Mutations in a nanobody modelled against a bacterial ferredoxin

The target was the ferredoxin component of bacterial carbazole 1,9a-dioxygenase.

Target sequence: MTVAEHTIHFLCRTSDVPHGCAKRVELAGRAPVAVFNLDGRFHVTDDTCTHGEASLCDGEIDGEVVECPFHQGAFDIRTGKAVGAPCIVDLKTYAVVVEDDAVGIRIAD

Starting nanobody, numbered sequentially along the chain: EVQLVESGGGVVQPGRSLRLSCAASGFLLSKYIMHWVRQAPGKGLEWIGNIEKRGRTHYNPSLKSLVTISRDDSTNTLYLQMNSLRAEDTAIYYCARYNPYGPGFGNPYDSWGKGTLVTVSS

Predicted complex (target, then binder):
Amino acid sequence: MTVAEHTIHFLCRTSDVPHGCAKRVELAGRAPVAVFNLDGRFHVTDDTCTHGEASLCDGEIDGEVVECPFHQGAFDIRTGKAVGAPCIVDLKTYAVVVEDDAVGIRIAD
Amino acid sequence: EVQLVESGGGVVQPGRSLRLSCAASGFLLSKYIMHWVRQAPGKGLEWIGNIEKRGRTHYNPSLKSLVTISRDDSTNTLYLQMNSLRAEDTAIYYCARYNPYGPGFGNPYDSWGKGTLVTVSS
């Protein structure tokens, strides 16, 4: 019997997410995540907007803020904090690991 | 059928400006994040910048003072304005359609054209 451990889940390569862009990544058995590239710094949140089911990888990015594409809510990409109505529930964020050209997150299996 | 056709390349002298066009068919530019990339002889792809669905732009920091990306939704055409051209700007220039849902593997674009050559030479 294997005890659950935290592992680094590979998401994508750094070249898969150009500057100022976000990429949706599917994780087996989990909600999808959005990988953001903010001027060479990578951040990962849940991809599903907490107000609705909109995909944040389709949202507009202004500095460190992503706007939900359908509901005009907004979140701080670095912290997940809801910063624009109607969004009031924060996004989950993930601990990011970047090694060479690979982007991953540390999560419990 | 998705097509992207770049045009406006040619031989230009250093210090001059040049505007490239990318005509899109089979989809609306305003529904995708569109990118300009270039490839200099013997080098890999270099990202120039993008324009988001609502028109916000982001640029490669090393180029941001030299380039401007714009879009005309009425003609479904993407533009790259390049100023103060240098010999190092010699490259094939491509417009490309970003797909945030793609499989990855080092290729963020699901469609791009054949490119247009810009040669900066005195």

All structures and effects described here were computed, and none was measured in a laboratory.

The first mutant changed G to S at position 106 and P to R at position 108 of the binder's CDR3, for a large predicted loss. The backbone of G106 had hydrogen-bonded to target D16, and P108 had rested against target D16 and P18. The mutant could not be placed reliably on the target. Glycine and proline both shape loops, so either replacement may have distorted this one. The starting design remained the incumbent.

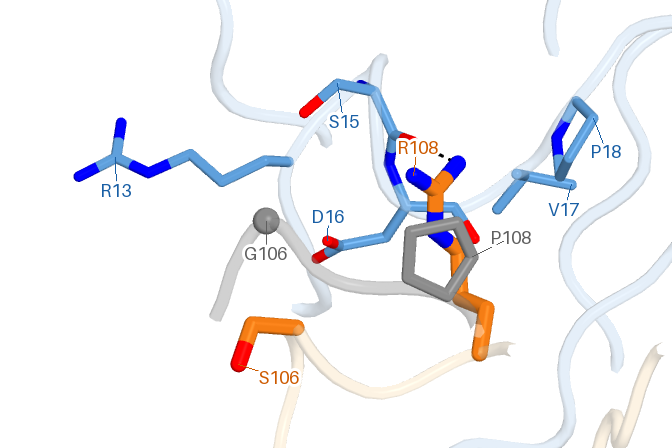
P to R at position 108 and G to S at position 106, with old side chains gray, new ones orange and target residues, including D16 and P18, blue. The close-ups each come from a single predicted structure, whose polar contacts are dashed; the text counts only contacts that most of the models share.

Changing Y to R at position 101 and G to N at position 104 was predicted to improve binding. Y101 had hydrogen-bonded to target S55 and D58. Arginine kept the first bond and formed a salt bridge with D58, despite lying near the target's positive R24. N104 reached target V25 and the backbone of E26, and binder F105 met target F10. The additions apparently outweighed some lost CDR2 contacts, though neither mutation could be credited alone. This mutant became the incumbent.

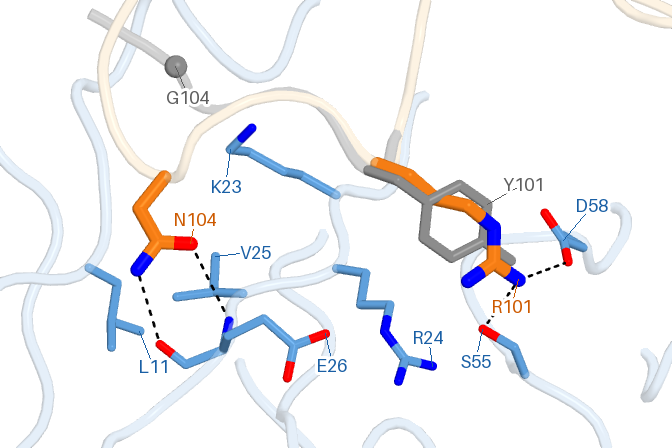
Y to R at position 101 and G to N at position 104, with target R24, V25, E26, S55 and D58.

K to R at position 53, in CDR2, together with F to L at position 105 was predicted to impair binding. R53 kept a hydrogen bond to the backbone of target D58 and added a salt bridge to target E60. F105 had lain along target F10, L11, C12 and R13, whereas leucine missed L11. The smaller side chain may have covered this strand too poorly for the new bridge to compensate. Neither mutation was kept.

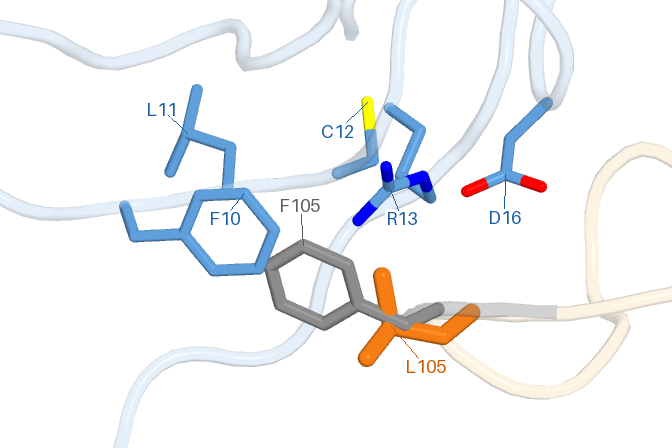
F to L at position 105, beside target F10, L11, C12 and R13.

K to H at position 53 and R to E at position 56 brought a large predicted loss, with no dependable model of the complex. K53 had bonded to the backbone of target D58, and R56 had formed a salt bridge with target D62. Removing positive charge and adding a carboxylate probably made CDR2 a poor match for this acidic stretch.

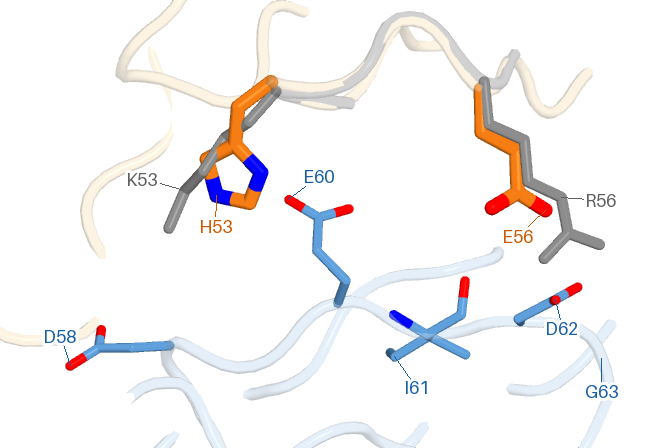
R to E at position 56 and K to H at position 53, overlaid on the earlier design's pose near target D58, E60 and D62.

The next mutant combined E to A at position 52, R to Y at position 101 and N to S at position 104, and gave a predicted gain. Alanine made little contact but removed a negative charge beside target E60, plausibly relieving repulsion. The restored tyrosine lay against target R24, S55, C57 and D58, while binder K53 recovered a salt bridge to D58. S104 bonded to the backbone of target L11, where asparagine had used E26. All three mutations passed into the new incumbent, their separate contributions unresolved.

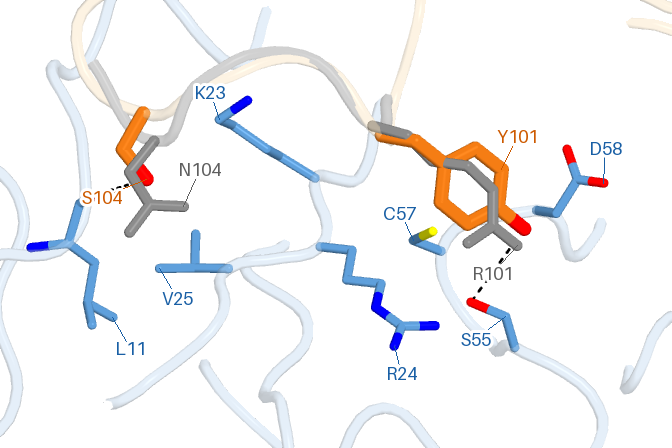
R to Y at position 101 and N to S at position 104, with target L11, R24, S55 and D58.

Together, K to R at position 53, H to N at position 58 and Y to R at position 101 were predicted to be harmless. The salt bridge from position 53 moved from target D58 to E60, and R101 took over D58. Binder N58 still touched target H19 but no longer G20. These exchanges seemed to balance, and the incumbent stayed.

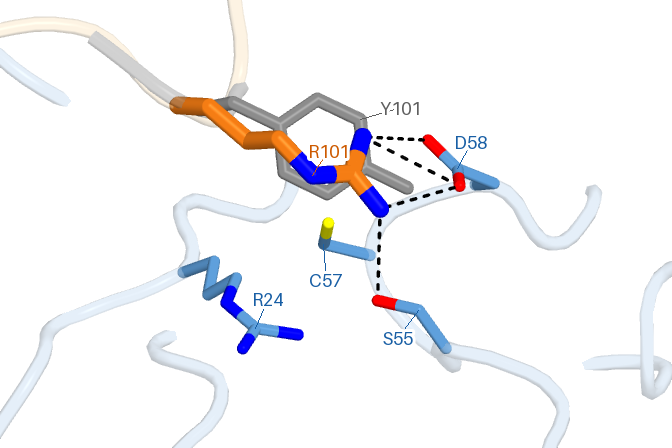
Y to R at position 101, among target R24, S55, C57 and D58.

R to N at position 54, R to I at position 56 and Y to E at position 101 were predicted to be very harmful as a set. The two arginines lost their salt bridges to target E67 and D62, respectively, and binder K53 lost its bridge to target D58. E101 did pair with target R24, but this was apparently a poor return for the charge pairing surrendered across CDR2.

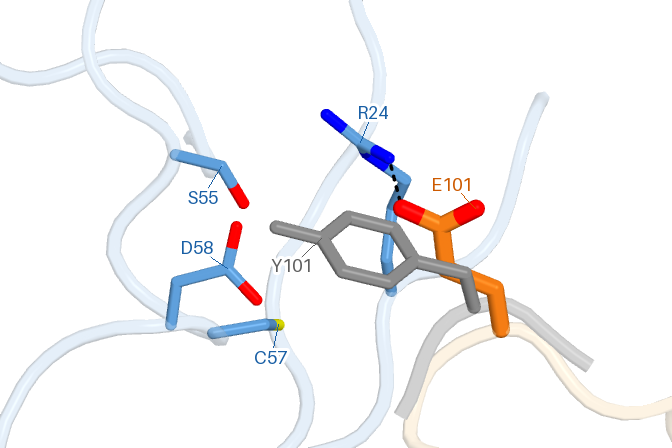
Y to E at position 101, with target R24, S55, C57 and D58.

K to R at position 53, Y to S at position 101 and P to A at position 108 produced a large predicted loss. Serine only grazed target R24, giving up tyrosine's contacts with S55, C57 and D58. A108 still touched target D16, but binder Y98 and S104 lost hydrogen bonds to the target backbone. The short side chain at 101 was a plausible cause, although the loop had also lost a stiffening proline.

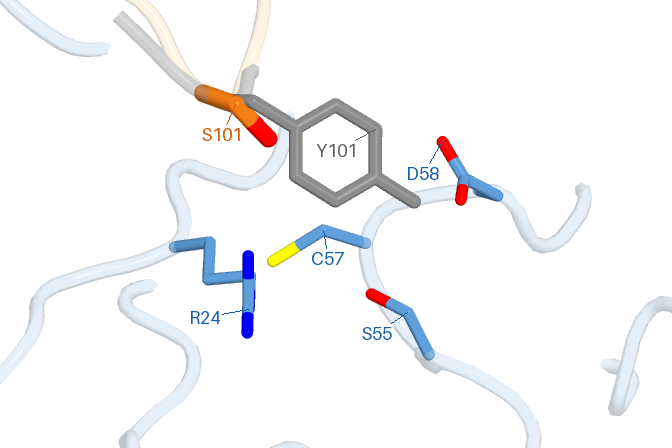
Y to S at position 101, with target R24, S55, C57 and D58.

A mutant with just K to R at position 53 and Y to R at position 101 left predicted binding about the same. The salt bridge to target D58 passed from position 53 to 101, and some of tyrosine's packing disappeared. The incumbent was retained. Since this pair had fared similarly with asparagine at binder position 58, histidine there appeared dispensable.

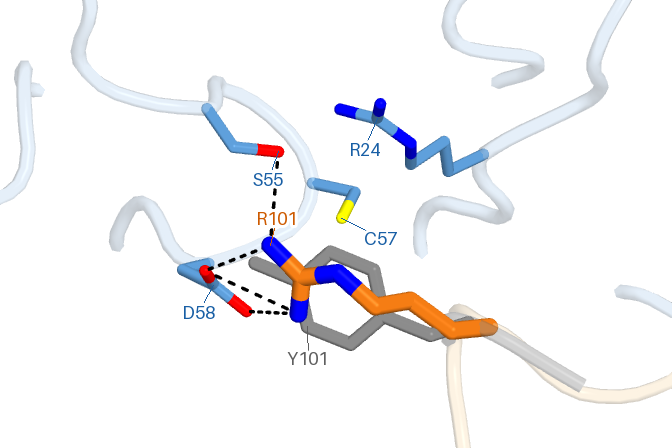
Y to R at position 101, near target R24, S55, C57 and D58.

A to S at position 52, K to R at position 53 and Y to R at position 101 were jointly predicted to be helpful. This mutant differed from the preceding one only at 52, which tied the gain to serine. Its hydroxyl hydrogen-bonded to target E60, which alanine had scarcely reached and glutamate had confronted with a like charge. A small, neutral hydrogen-bond donor thus seemed to suit the site. R53 leaned on target D58, and R101 formed a salt bridge with it. The triple mutant became the incumbent.

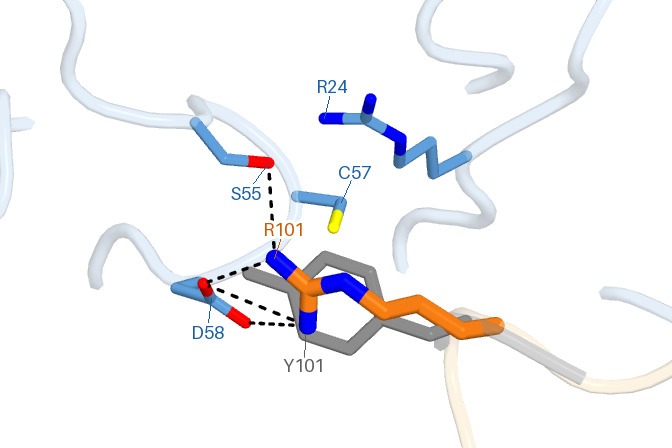
Y to R at position 101, alongside target R24, S55, C57 and D58.

R to Q at position 101 with N to P at position 107 gave a predicted loss. Glutamine hydrogen-bonded to target S55 and D58 but could not supply the salt bridge. Position 107 had no lasting target contact before or after, yet binder S104 and F105 both lost hold of target L11. Either the missing charge or a loop reshaped by proline could have been responsible.

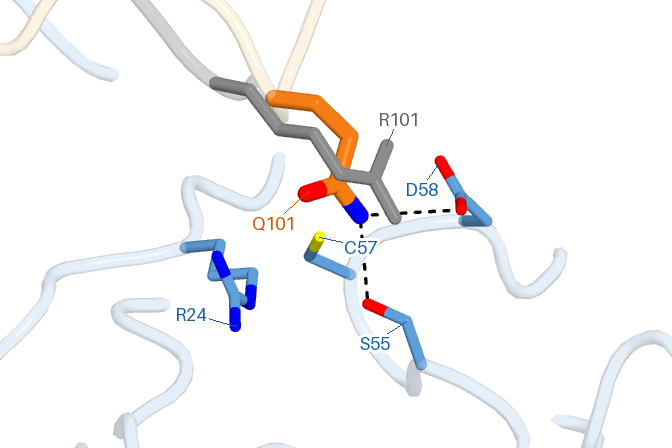
R to Q at position 101, with target R24, S55, C57 and D58.

Changing R to I at position 101, P to W at position 103 and G to W at position 106 was predicted to impair binding severely. Isoleucine stayed against target R24 but had no polar group for S55 or D58. Neither tryptophan found substantial contact, and binder G102 and S104 lost their hydrogen bonds to target K23 and L11. The added bulk may have pushed the loop out of place.

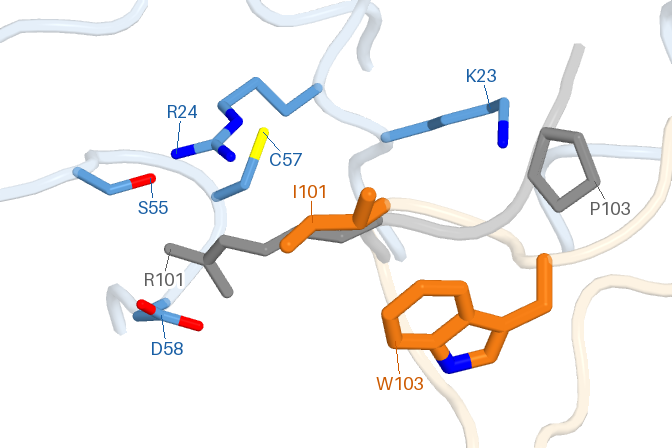
R to I at position 101 and P to W at position 103, with target K23, R24, S55 and D58.

R to E at position 101 and G to E at position 102 led to a large predicted loss. E101 formed a salt bridge with target R24 but sat close to the negative D58. E102 merely kept glycine's backbone bond to target K23, while binder S104 lost target L11 and F105 lost target F10. Although position 101 lay between opposite charges, pairing with D58 seemed the more favorable arrangement.

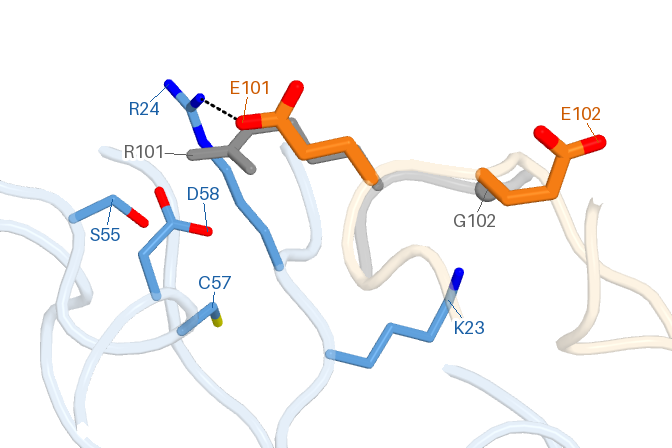
R to E at position 101 and G to E at position 102, with target K23, R24 and D58.

The combination of P to D at position 100, R to Q at position 101 and G to R at position 106 was predicted to be very harmful. No trustworthy binding geometry emerged. P100 had touched target C57 and shared a backbone hydrogen bond with target R24, so replacing it may have loosened the loop just where R101's charge was also removed.

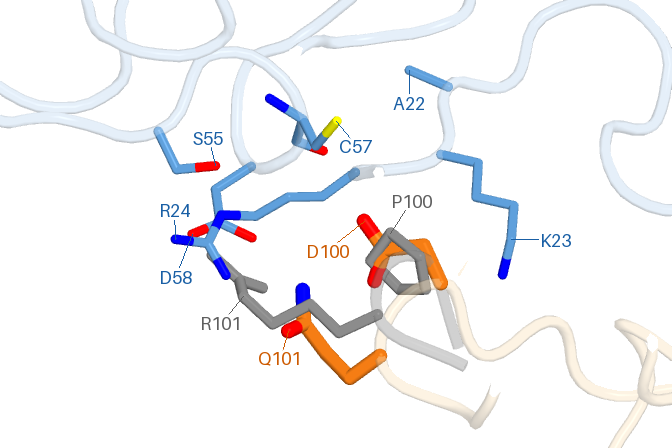
P to D at position 100 and R to Q at position 101, with target R24, S55, C57 and D58.

H to G at position 35, in CDR1, and R to K at position 54 made little predicted difference. Glycine gave up histidine's contact with target P18, apparently at little cost. Lysine preserved both the packing against target E60 and the salt bridge to E67, suggesting that either long, positive side chain could serve. The incumbent was unchanged.

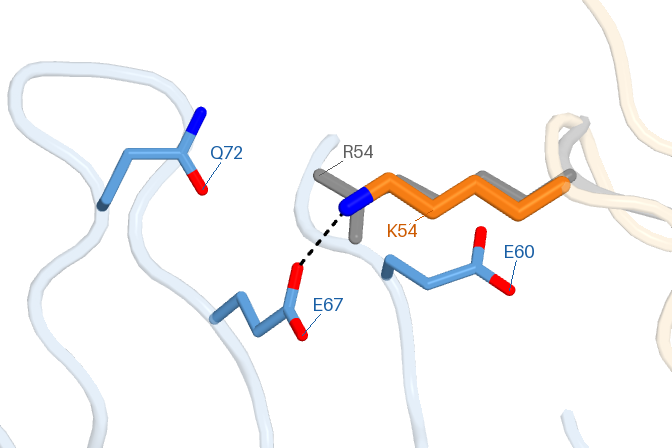
R to K at position 54, with target E60, E67 and Q72.

I to V at position 33, R to Y at position 53 and Y to R at position 98 caused a large predicted loss and left the binder's placement uncertain. I33 had touched target C21, and R53 target D58. Y98 had covered target P18, C21 and A22 while bonding to the backbone of D16 and A22. A flexible, charged arginine was probably a poor substitute for that ring, though its effect was not isolated.

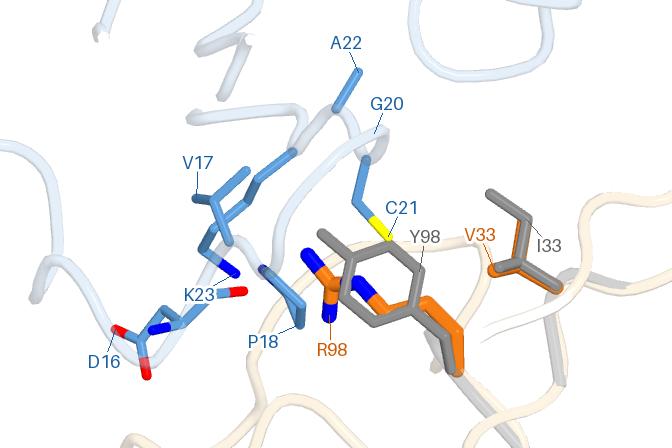
Y to R at position 98 and I to V at position 33, overlaid on the earlier design's pose near target D16, P18, C21 and A22.

The best design overall was the incumbent carrying E to S at position 52, K to R at position 53, Y to R at position 101 and G to S at position 104. It showed a large predicted gain over the start, with a confidently modelled interface.

Final sequence: EVQLVESGGGVVQPGRSLRLSCAASGFLLSKYIMHWVRQAPGKGLEWIGNISRRGRTHYNPSLKSLVTISRDDSTNTLYLQMNSLRAEDTAIYYCARYNPRGPSFGNPYDSWGKGTLVTVSS

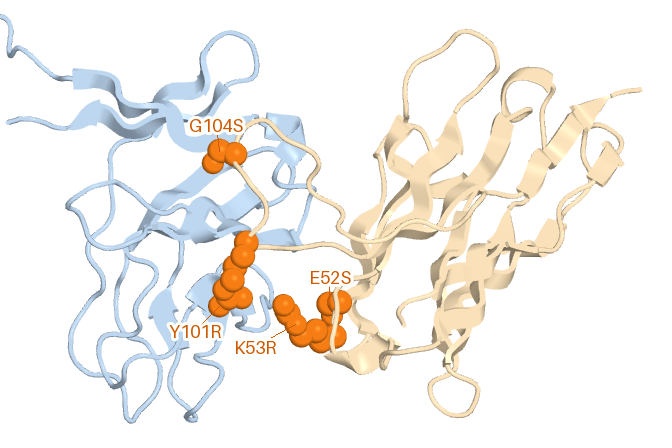
The final complex, with the target pale blue, the binder pale orange and side chains that differ from the start as orange spheres.

The predictions favored a positive CDR2 facing the target's acidic D58, E60, D62 and E67, with lysine or arginine at binder positions 53 and 54 and arginine at 56. Serine at 52, bonding to target E60, was the only mutation whose predicted benefit was isolated. The binder's histidines at 35 and 58 appeared replaceable. Its W47 and N50 met the target around P18 and H19 but were never varied.

In CDR3, the favored designs kept tyrosine at 98 against target P18, C21 and A22, and proline at 100 and glycine at 102 with backbone bonds to target R24 and K23. Position 101 suited a large polar side chain, arginine or tyrosine, able to reach target S55 and D58. A small hydrogen-bonding residue at 104 and an aromatic ring at 105 engaged the target strand from F10 to R13. On the evidence of combined mutations, the predictions favored avoiding a loss of positive charge in CDR2, acidic residues at 100 to 102, a short or purely hydrophobic side chain at 101, and replacement of the prolines and glycine at 103, 108 and 106 that probably shaped the loop.